# Design review: a minibinder against NADH dehydrogenase

The binder covers a patch of NADH dehydrogenase from Pseudomonadota made up of a helix rich in glycine and alanine, the edge of a neighbouring β-strand, and the loops around them.

Target sequence: MNAAPQPGARYSEELRNVIIEASAELGVEWLVNTEVESVDATGITLKDGQTIASQTVIWTVGVQANDLTGQIDAPRDRQGRLHVNAQLQVVGHDDIYATGDVAYAATDDKGNHALMTCQHAILLGKFAGNNAAADLLEVAPLPYRQENYVTCLDLGAWGAVYTEGWDQQVKLTRAEAKKLKLSIVSELIYPPKADRAVAFEIADPLAPFV

Starting binder, 74 residues: SDEKEEYLLLQIAKKIEKDDVKVEIFKRKNYSYLELTPIKKDKDVIFDLLRQFKYSKSLIFKIKKNKIEIYYPN

Predicted starting complex, target first:
Amino acid sequence: MNAAPQPGARYSEELRNVIIEASAELGVEWLVNTEVESVDATGITLKDGQTIASQTVIWTVGVQANDLTGQIDAPRDRQGRLHVNAQLQVVGHDDIYATGDVAYAATDDKGNHALMTCQHAILLGKFAGNNAAADLLEVAPLPYRQENYVTCLDLGAWGAVYTEGWDQQVKLTRAEAKKLKLSIVSELIYPPKADRAVAFEIADPLAPFV
Amino acid sequence: SDEKEEYLLLQIAKKIEKDDVKVEIFKRKNYSYLELTPIKKDKDVIFDLLRQFKYSKSLIFKIKKNKIEIYYPN
């Protein structure tokens, strides 16, 4: 179900077309411009009176920042994230730093901001931790920048889709992208058993600036 | 919901509770925080310490003269 006029309205046209193709091959149907009125044990009822029989209904909600951000008298975005400057200080509070999914942080000079993803949360954490330490030690902080953005979406049995850039240019699809998605999940972003010292060294934000 | 963040912070606190840093834990009704007090301002120790929080998704750091407070939800 999708209240928007198209599936994946927030994605690039190129990425959206891949999602539509994958959905068609998997037999997934999109009902756009559609609002749910009610859900019960037999299925769902739409606001136009149609019913859809189902034993299983999965209902999702939007992503919100942690309620902790409300404890600070500072600007927040629509998702409840604190506005921060380039050093990840909360606007109006030069002694407070926000990280990860609670920071609305510009990634570049082009109007892009960090998303609530592991890709952004990890690097935000490195820069915020560095800058908190720099503050305590009274040395220069590092400005946060993360100009590169990638997306890799799992599309089930169809495979996956991998994009590069904030304009989401499709670079890999199907099995090749699925192989990359599994590698990213198992080895780089969610390393359940990886050597943590190696991850520290290759991700050290200080290496190029010391 | 917040068990993962508190667990991670407690593991970090156990690693850093040494001769170089004092760690105190404060629990409040709606949030909790760690208070880290360096015994000496050793640059390498403090940078190594704070870089370990890079895997935490929902932290707020507040800097005081000789302390860092790390806030997380209950």

At the start, the binder's second helix lies against the target helix, between Gly129 and Leu137. Binder Leu59, Phe61 and Ile63, in and just before the third strand, form backbone hydrogen bonds with target Thr99, Tyr97 and Asp95, respectively.

All structures and binding outcomes here are computed predictions, not assay measurements. Each design is built on the best one so far, called the reference, and compared with it.

## K14Y/I63V

The predicted outcome of K14Y/I63V is a gain in binding. Binder Val63 keeps isoleucine's backbone bond to target Asp95 and its contacts with Tyr97, Ala132 and Asp135, and adds Leu136. The smaller side chain may fit more easily between the target's strand and helix. Binder position 14, in the first helix, has no lasting target contact as either residue, though an indirect contribution remains possible. Both mutations enter the reference.

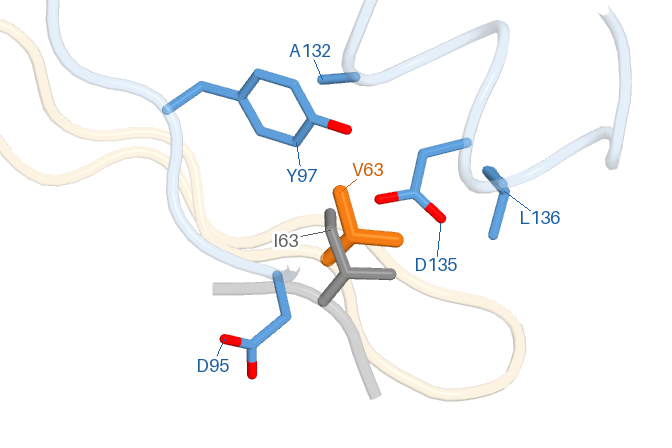
I63V beside target Asp95, Tyr97, Ala132, Asp135 and Leu136, with the old side chain gray, the new one orange and target residues blue. Only one of the repeated predictions is pictured each time, with dashes for its possible hydrogen bonds; only those that persist from model to model count as bonds in the text.

## I16L/V63I

Against the reference, I16L/V63I is predicted to make a poorer binder. Restoring Ile63 gives up the contact with target Leu136, while Leu16 in the binder's first helix loses the contact isoleucine makes with target Arg196. This fits a preference for valine at 63, but either mutation could be responsible. Neither is kept.

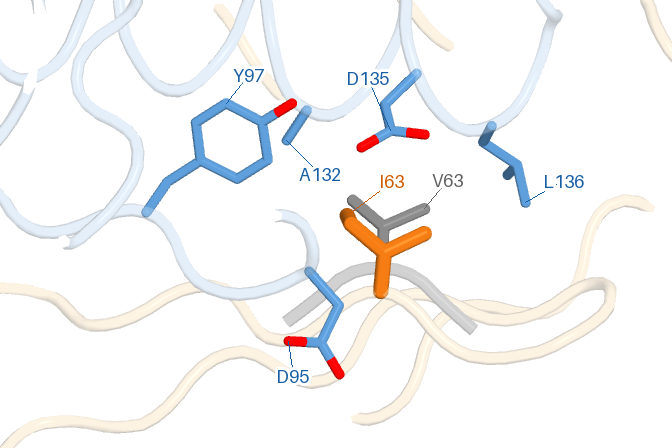
V63I with target Asp95, Tyr97, Ala132, Asp135 and Leu136.

## D20E/V63N

Predicted affinity after D20E/V63N is reduced. Binder loop residue 20 forms a salt bridge with target Arg196 as either acid. Asn63 retains the backbone pairing and adds hydrogen bonds to target Asp135 and the Ala132 backbone, but loses valine's packing against Tyr97, Ala132 and Leu136. The new bonds probably do not repay the cost of placing an amide in a largely nonpolar site. The reference stands.

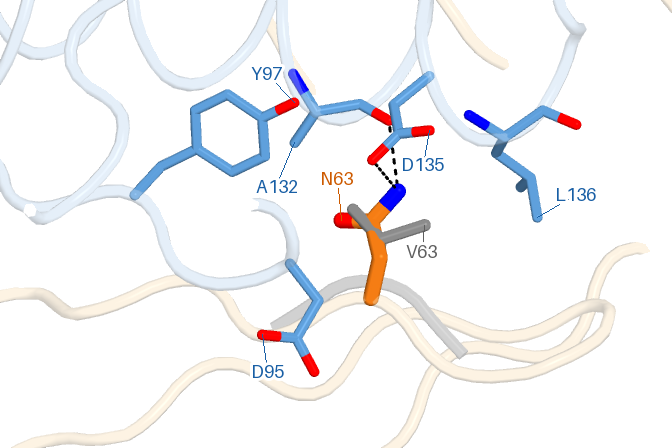
V63N with target Asp95, Tyr97, Ala132, Asp135 and Leu136.

## L59F/P73Y

Under L59F/P73Y, modelled binding is essentially unaffected. Binder loop residue 59 holds target Thr99 through its backbone, which phenylalanine can do as well as leucine. In the fourth strand, Pro73 rests against target Asn66 and Leu68, whereas Tyr73 meets Asp67, Leu68 and Val102 and hydrogen-bonds to the Leu68 backbone. That longer reach brings no evident advantage, and the pair is set aside.

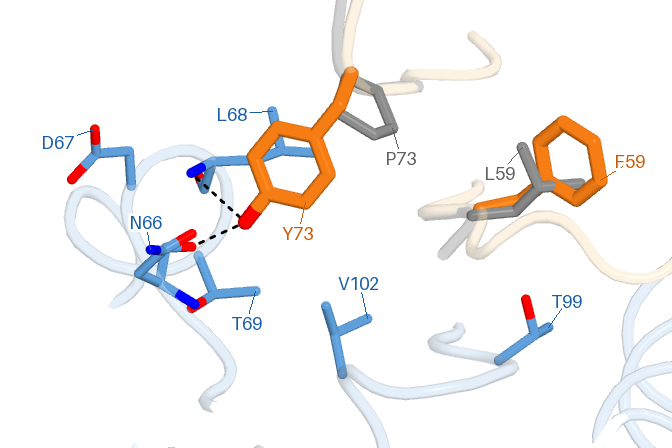
L59F/P73Y with target Asn66, Asp67, Leu68, Thr69, Thr99 and Val102.

## F47L/K54A

Introducing F47L/K54A raises the binder's predicted affinity. Leu47, in the second helix, covers target Asn130, Ala133, Ala134 and Leu137 as phenylalanine does, and binder Lys43 takes over the contact with target Val139. In the following loop, Lys54 lies against target Lys126, while Ala54 sits against Gly125. Removing a positive charge beside another plausibly helps, although the two mutations are not tested separately. Both are carried forward.

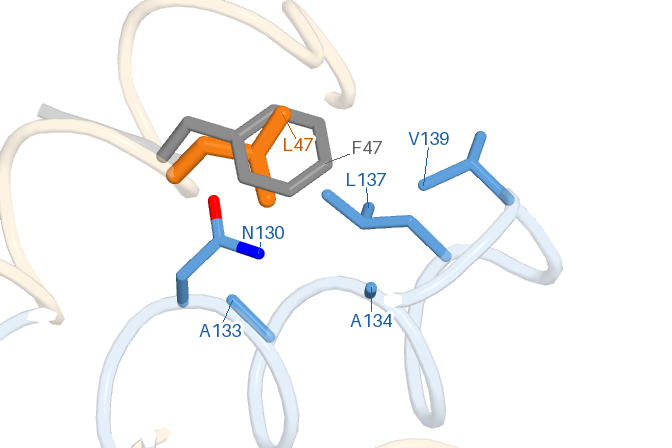
F47L with target Asn130, Ala133, Ala134, Leu137 and Val139.

## I46D/K57S/N74S

I46D/K57S/N74S amounts to a large predicted setback. Ile46 in the binder's second helix makes a hydrophobic contact with target Leu137, which aspartate only grazes. The loop serines lose the faint contacts of Lys57 with target Thr99, Gly100 and Ala121, and of Asn74 with Asn66 and Val102. Binder Ser58 also loses its hydrogen bond to the target Asp101 backbone. A charge on the helix's nonpolar face is a likely cause, with the loop changes possibly adding to it. The reference is unchanged.

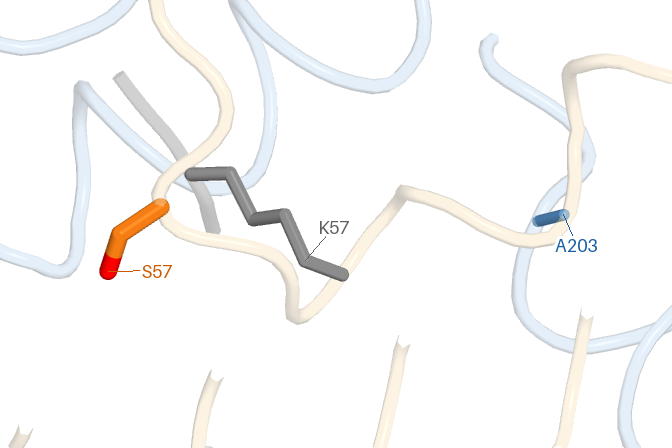
K57S with target Ala203.

## Q52W/N66W

The computed outcome of Q52W/N66W is a large loss of binding. Gln52, in the second helix, has no persistent target partner in the reference, while Trp52 reaches target Pro192, Lys193, Ala194 and Ala199. Meanwhile, binder Leu47 loses target Asn130 and Ala134, and Lys43 loses Val139. Loop residue 66 only brushes target Leu136 before and after. One reading is that the bulky Trp52 gains its new patch by unseating the helix from the main site. Both mutations are dropped.

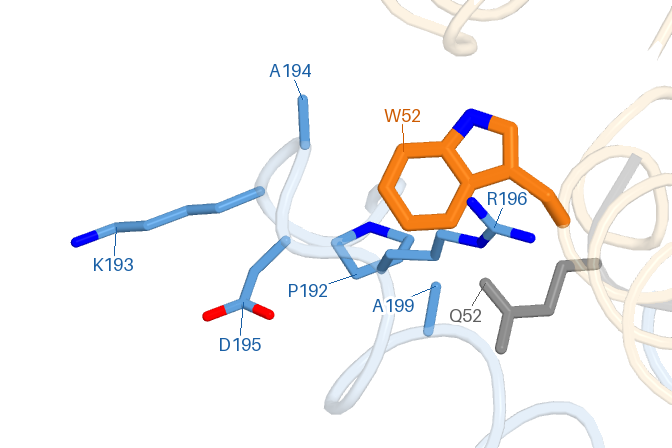
Q52W with target Pro192, Lys193, Ala194, Asp195, Arg196 and Ala199.

## S56V/I68V

Compared with the reference, S56V/I68V is predicted to leave binding about the same. Val56 loses the backbone hydrogen bond that joins this binder loop to target Ala121. In the fourth strand, Val68 keeps isoleucine's contact with target Leu136 but no longer reaches Ala132. The loop bond appears dispensable, and a smaller hydrophobic residue seems adequate at 68. Neither mutation is adopted.

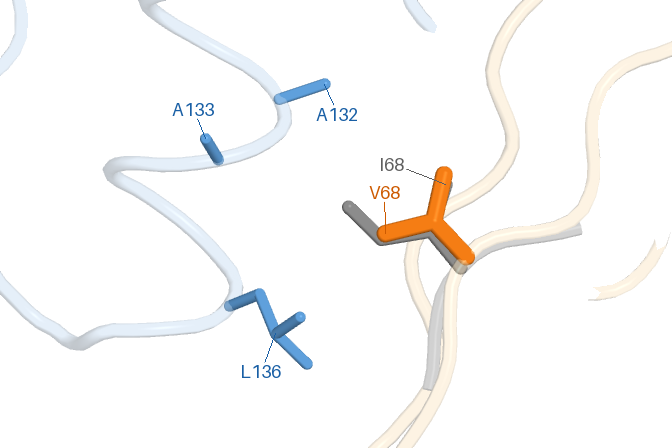
I68V with target Ala132, Ala133 and Leu136.

## F61R/N74L

Expected affinity after F61R/N74L is sharply reduced. Binder Phe61 pairs with the backbone of target Tyr97 and sets its ring among Tyr97, Ala128, Gly129 and Ala132. Arg61 loses all of this, merely skimming Asp95 and Ile96, and the binder settles in a different position. Terminal Leu74 loses asparagine's slight contacts with target Asn66 and Val102. The likelier cause is that the nonpolar hollow around the ring cannot accommodate a charge. The reference stays.

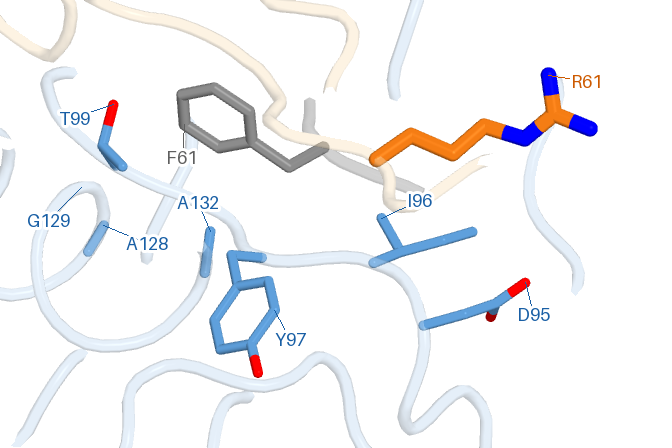
F61R with target Asp95, Ile96, Tyr97, Thr99, Ala128, Gly129 and Ala132.

## D48F/F61W

Under D48F/F61W, predicted binding is worse. Trp61 keeps the backbone bond and the same target neighbours as phenylalanine. Phe48, in the second helix, reaches target Ala199 and Phe200, where aspartate has no stable contact. These local contacts do not explain the decline. Elsewhere, binder Leu47, Ser58 and Pro73 lose target Ala134, Gly100 and Thr69, respectively, so the added bulk may disturb the overall fit. The pair is not retained.

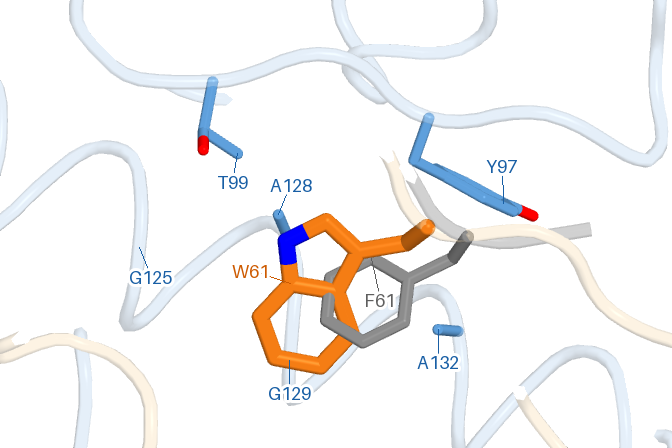
F61W with target Tyr97, Thr99, Gly125, Ala128, Gly129 and Ala132.

## S56V/I68R

Introducing S56V/I68R greatly lowers predicted affinity. The binder can no longer be placed reliably on the target, so its new contacts cannot be read. This design differs from the neutral S56V/I68V only at position 68, which singles out the arginine. Binder Ile68 lies against target Ala132 and Leu136, a surface that presumably offers a long, charged side chain too little room or solvation. The reference keeps Ser56 and Ile68.

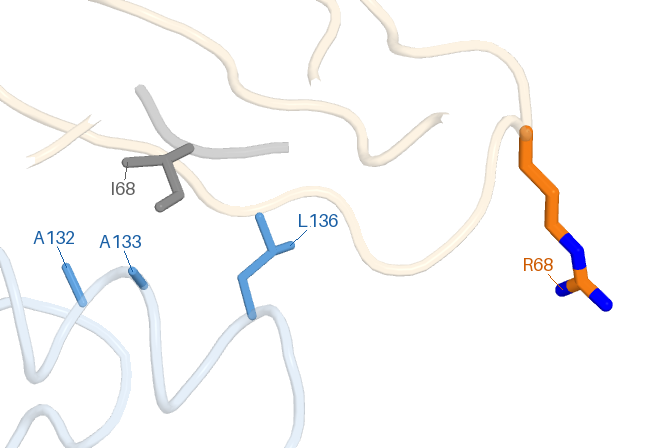
I68R, laid onto the earlier design's pose, with target Ala132, Ala133 and Leu136.

## L47Y/F61I

L47Y/F61I is a setback in the predictions. Binder Tyr47 loses leucine's hold on target Asn130, Ala133, Ala134 and Leu137. Ile61 preserves the backbone bond to target Tyr97 but none of the ring's packing against Tyr97, Ala128, Gly129 and Ala132. Either loss could matter, and together they suggest that strand pairing needs support from side chains seated on the target helix. Both mutations are discarded.

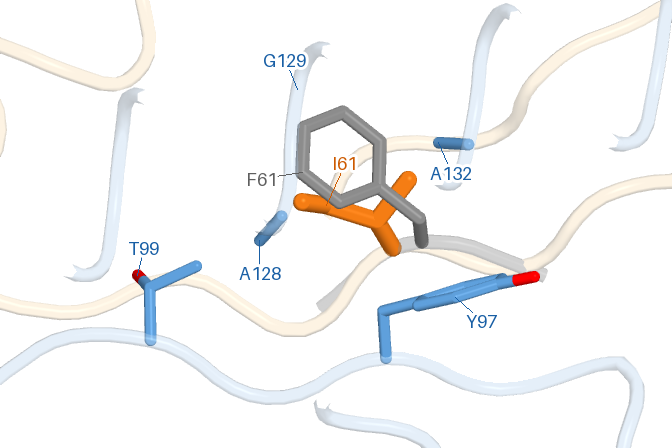
F61I with target Tyr97, Thr99, Ala128, Gly129 and Ala132.

## L10E/K15F

The modelled outcome of L10E/K15F is no real change in binding. Both positions are in the binder's first helix, and neither engages the target consistently before or after, which may explain why such different chemistry is tolerated. Contacts are traded elsewhere: binder Lys57 gains a backbone bond with target Asp101, for example, while Leu47 loses Ala134. The reference remains in place.

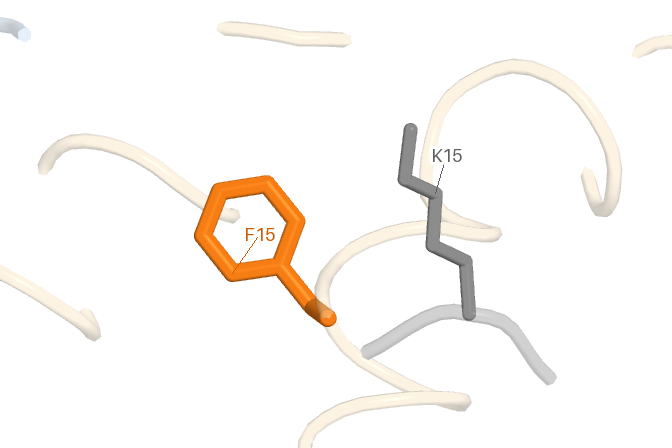
K15F, with the old binder laid onto the new pose and no target residue near enough to draw.

## L50F/Y55V/N66L

Against the reference, L50F/Y55V/N66L is predicted to make a better binder. Phe50, in the second helix, covers target Gly129 and Ala133 as leucine does, and a broad ring may suit the shallow surface those small residues leave. Loop residue Val55 gives up tyrosine's packing against target Ile122 and Lys126 and its hydrogen bond to the Ile189 backbone, making only glancing contact with Ala121 and Ile122. Leu66, like asparagine, hardly reaches target Leu136.

The binder also repositions: Lys43 gains a hydrogen bond to the target Leu137 backbone, Leu47 reaches Val139, and Ala54 moves from Gly125 to Ile122. The gain may come from this new seating, and no single mutation can be credited. All three join the reference.

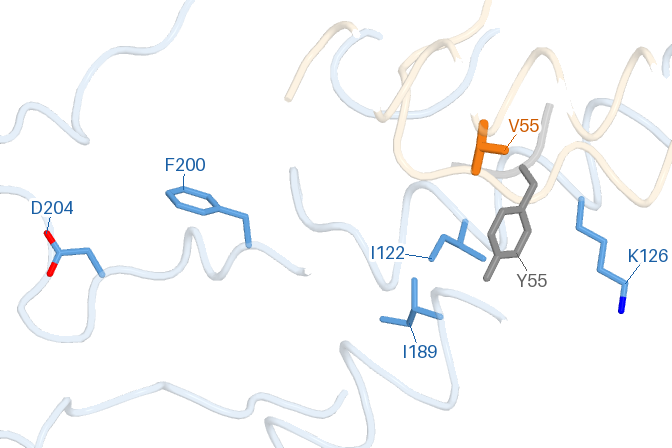
Y55V with target Ile122, Lys126, Ile189, Phe200 and Asp204.

## F50S/F61M

Computed affinity after F50S/F61M is greatly reduced. No dependable bound arrangement emerges. In the reference, binder Phe50 covers target Gly129 and Ala133, while Phe61 meets Tyr97, Thr99, Ala128, Gly129 and Ala132. Exchanging both rings for a small polar serine and a flexible methionine probably dismantles the hydrophobic centre of the interface, though the share of each is unknown. Neither is kept.

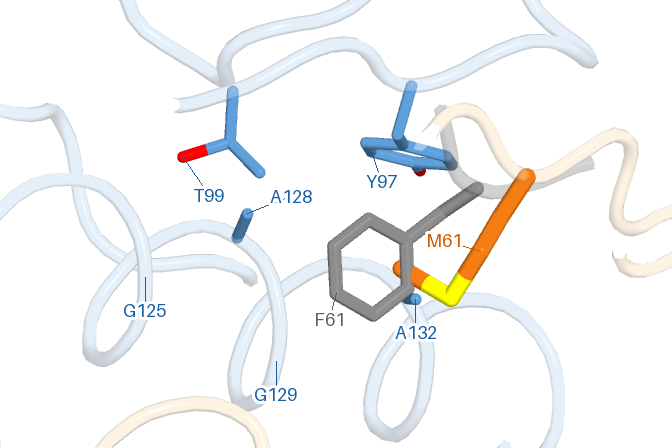
F61M with target Tyr97, Thr99, Gly125, Ala128, Gly129 and Ala132.

## K14Y/F47L/L50F/K54A/Y55V/I63V/N66L

The best design overall is the reference reached with L50F/Y55V/N66L, which also carries K14Y/I63V and F47L/K54A. It is predicted to bind far better than the starting binder, and its interface is modelled with confidence.

Final sequence: SDEKEEYLLLQIAYKIEKDDVKVEIFKRKNYSYLELTPIKKDKDVILDLFRQFAVSKSLIFKVKKLKIEIYYPN

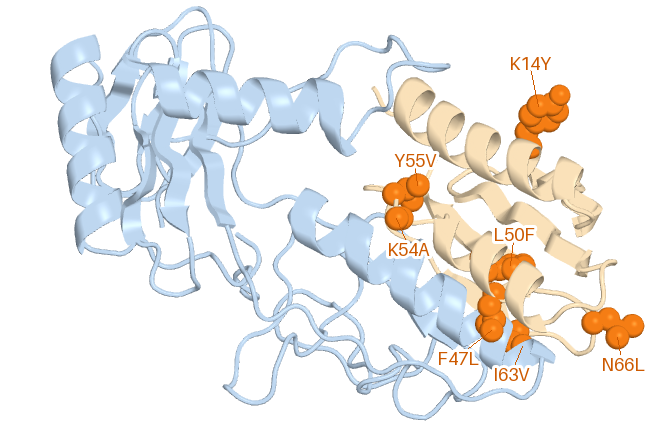
The whole final complex, with the target pale blue, the binder pale orange and side chains that differ from the start as orange spheres.

## What this target wants from a binder

The predictions favor a binder that pairs its backbone with target Asp95, Tyr97 and Thr99 and covers the adjacent helix, from Ala128 to Leu137, with nonpolar side chains. On the binder's strands, that means phenylalanine at 61, a compact valine at 63, and isoleucine or valine at 68. On its second helix, the favored set is Ile46, Leu47 and Phe50, followed in the loop by a small, uncharged Ala54 near target Lys126. Most of these preferences are inferred from mutations made together.

The predictions disfavor designs that put charged or polar residues on this face, most clearly arginine at 68, and probably also arginine at 61, aspartate at 46, serine at 50 and asparagine at 63. Every design that replaces Phe61 fares worse, even with another hydrophobic residue. Designs that extend large aromatics from binder positions 48 or 52 toward target Ala199 gain peripheral contacts but lose central ones. The substitutions tried at 10, 15, 56, 59 and 73 appear tolerated without benefit, so the predictions favor a close fit on the target's helix and strand over a wider footprint.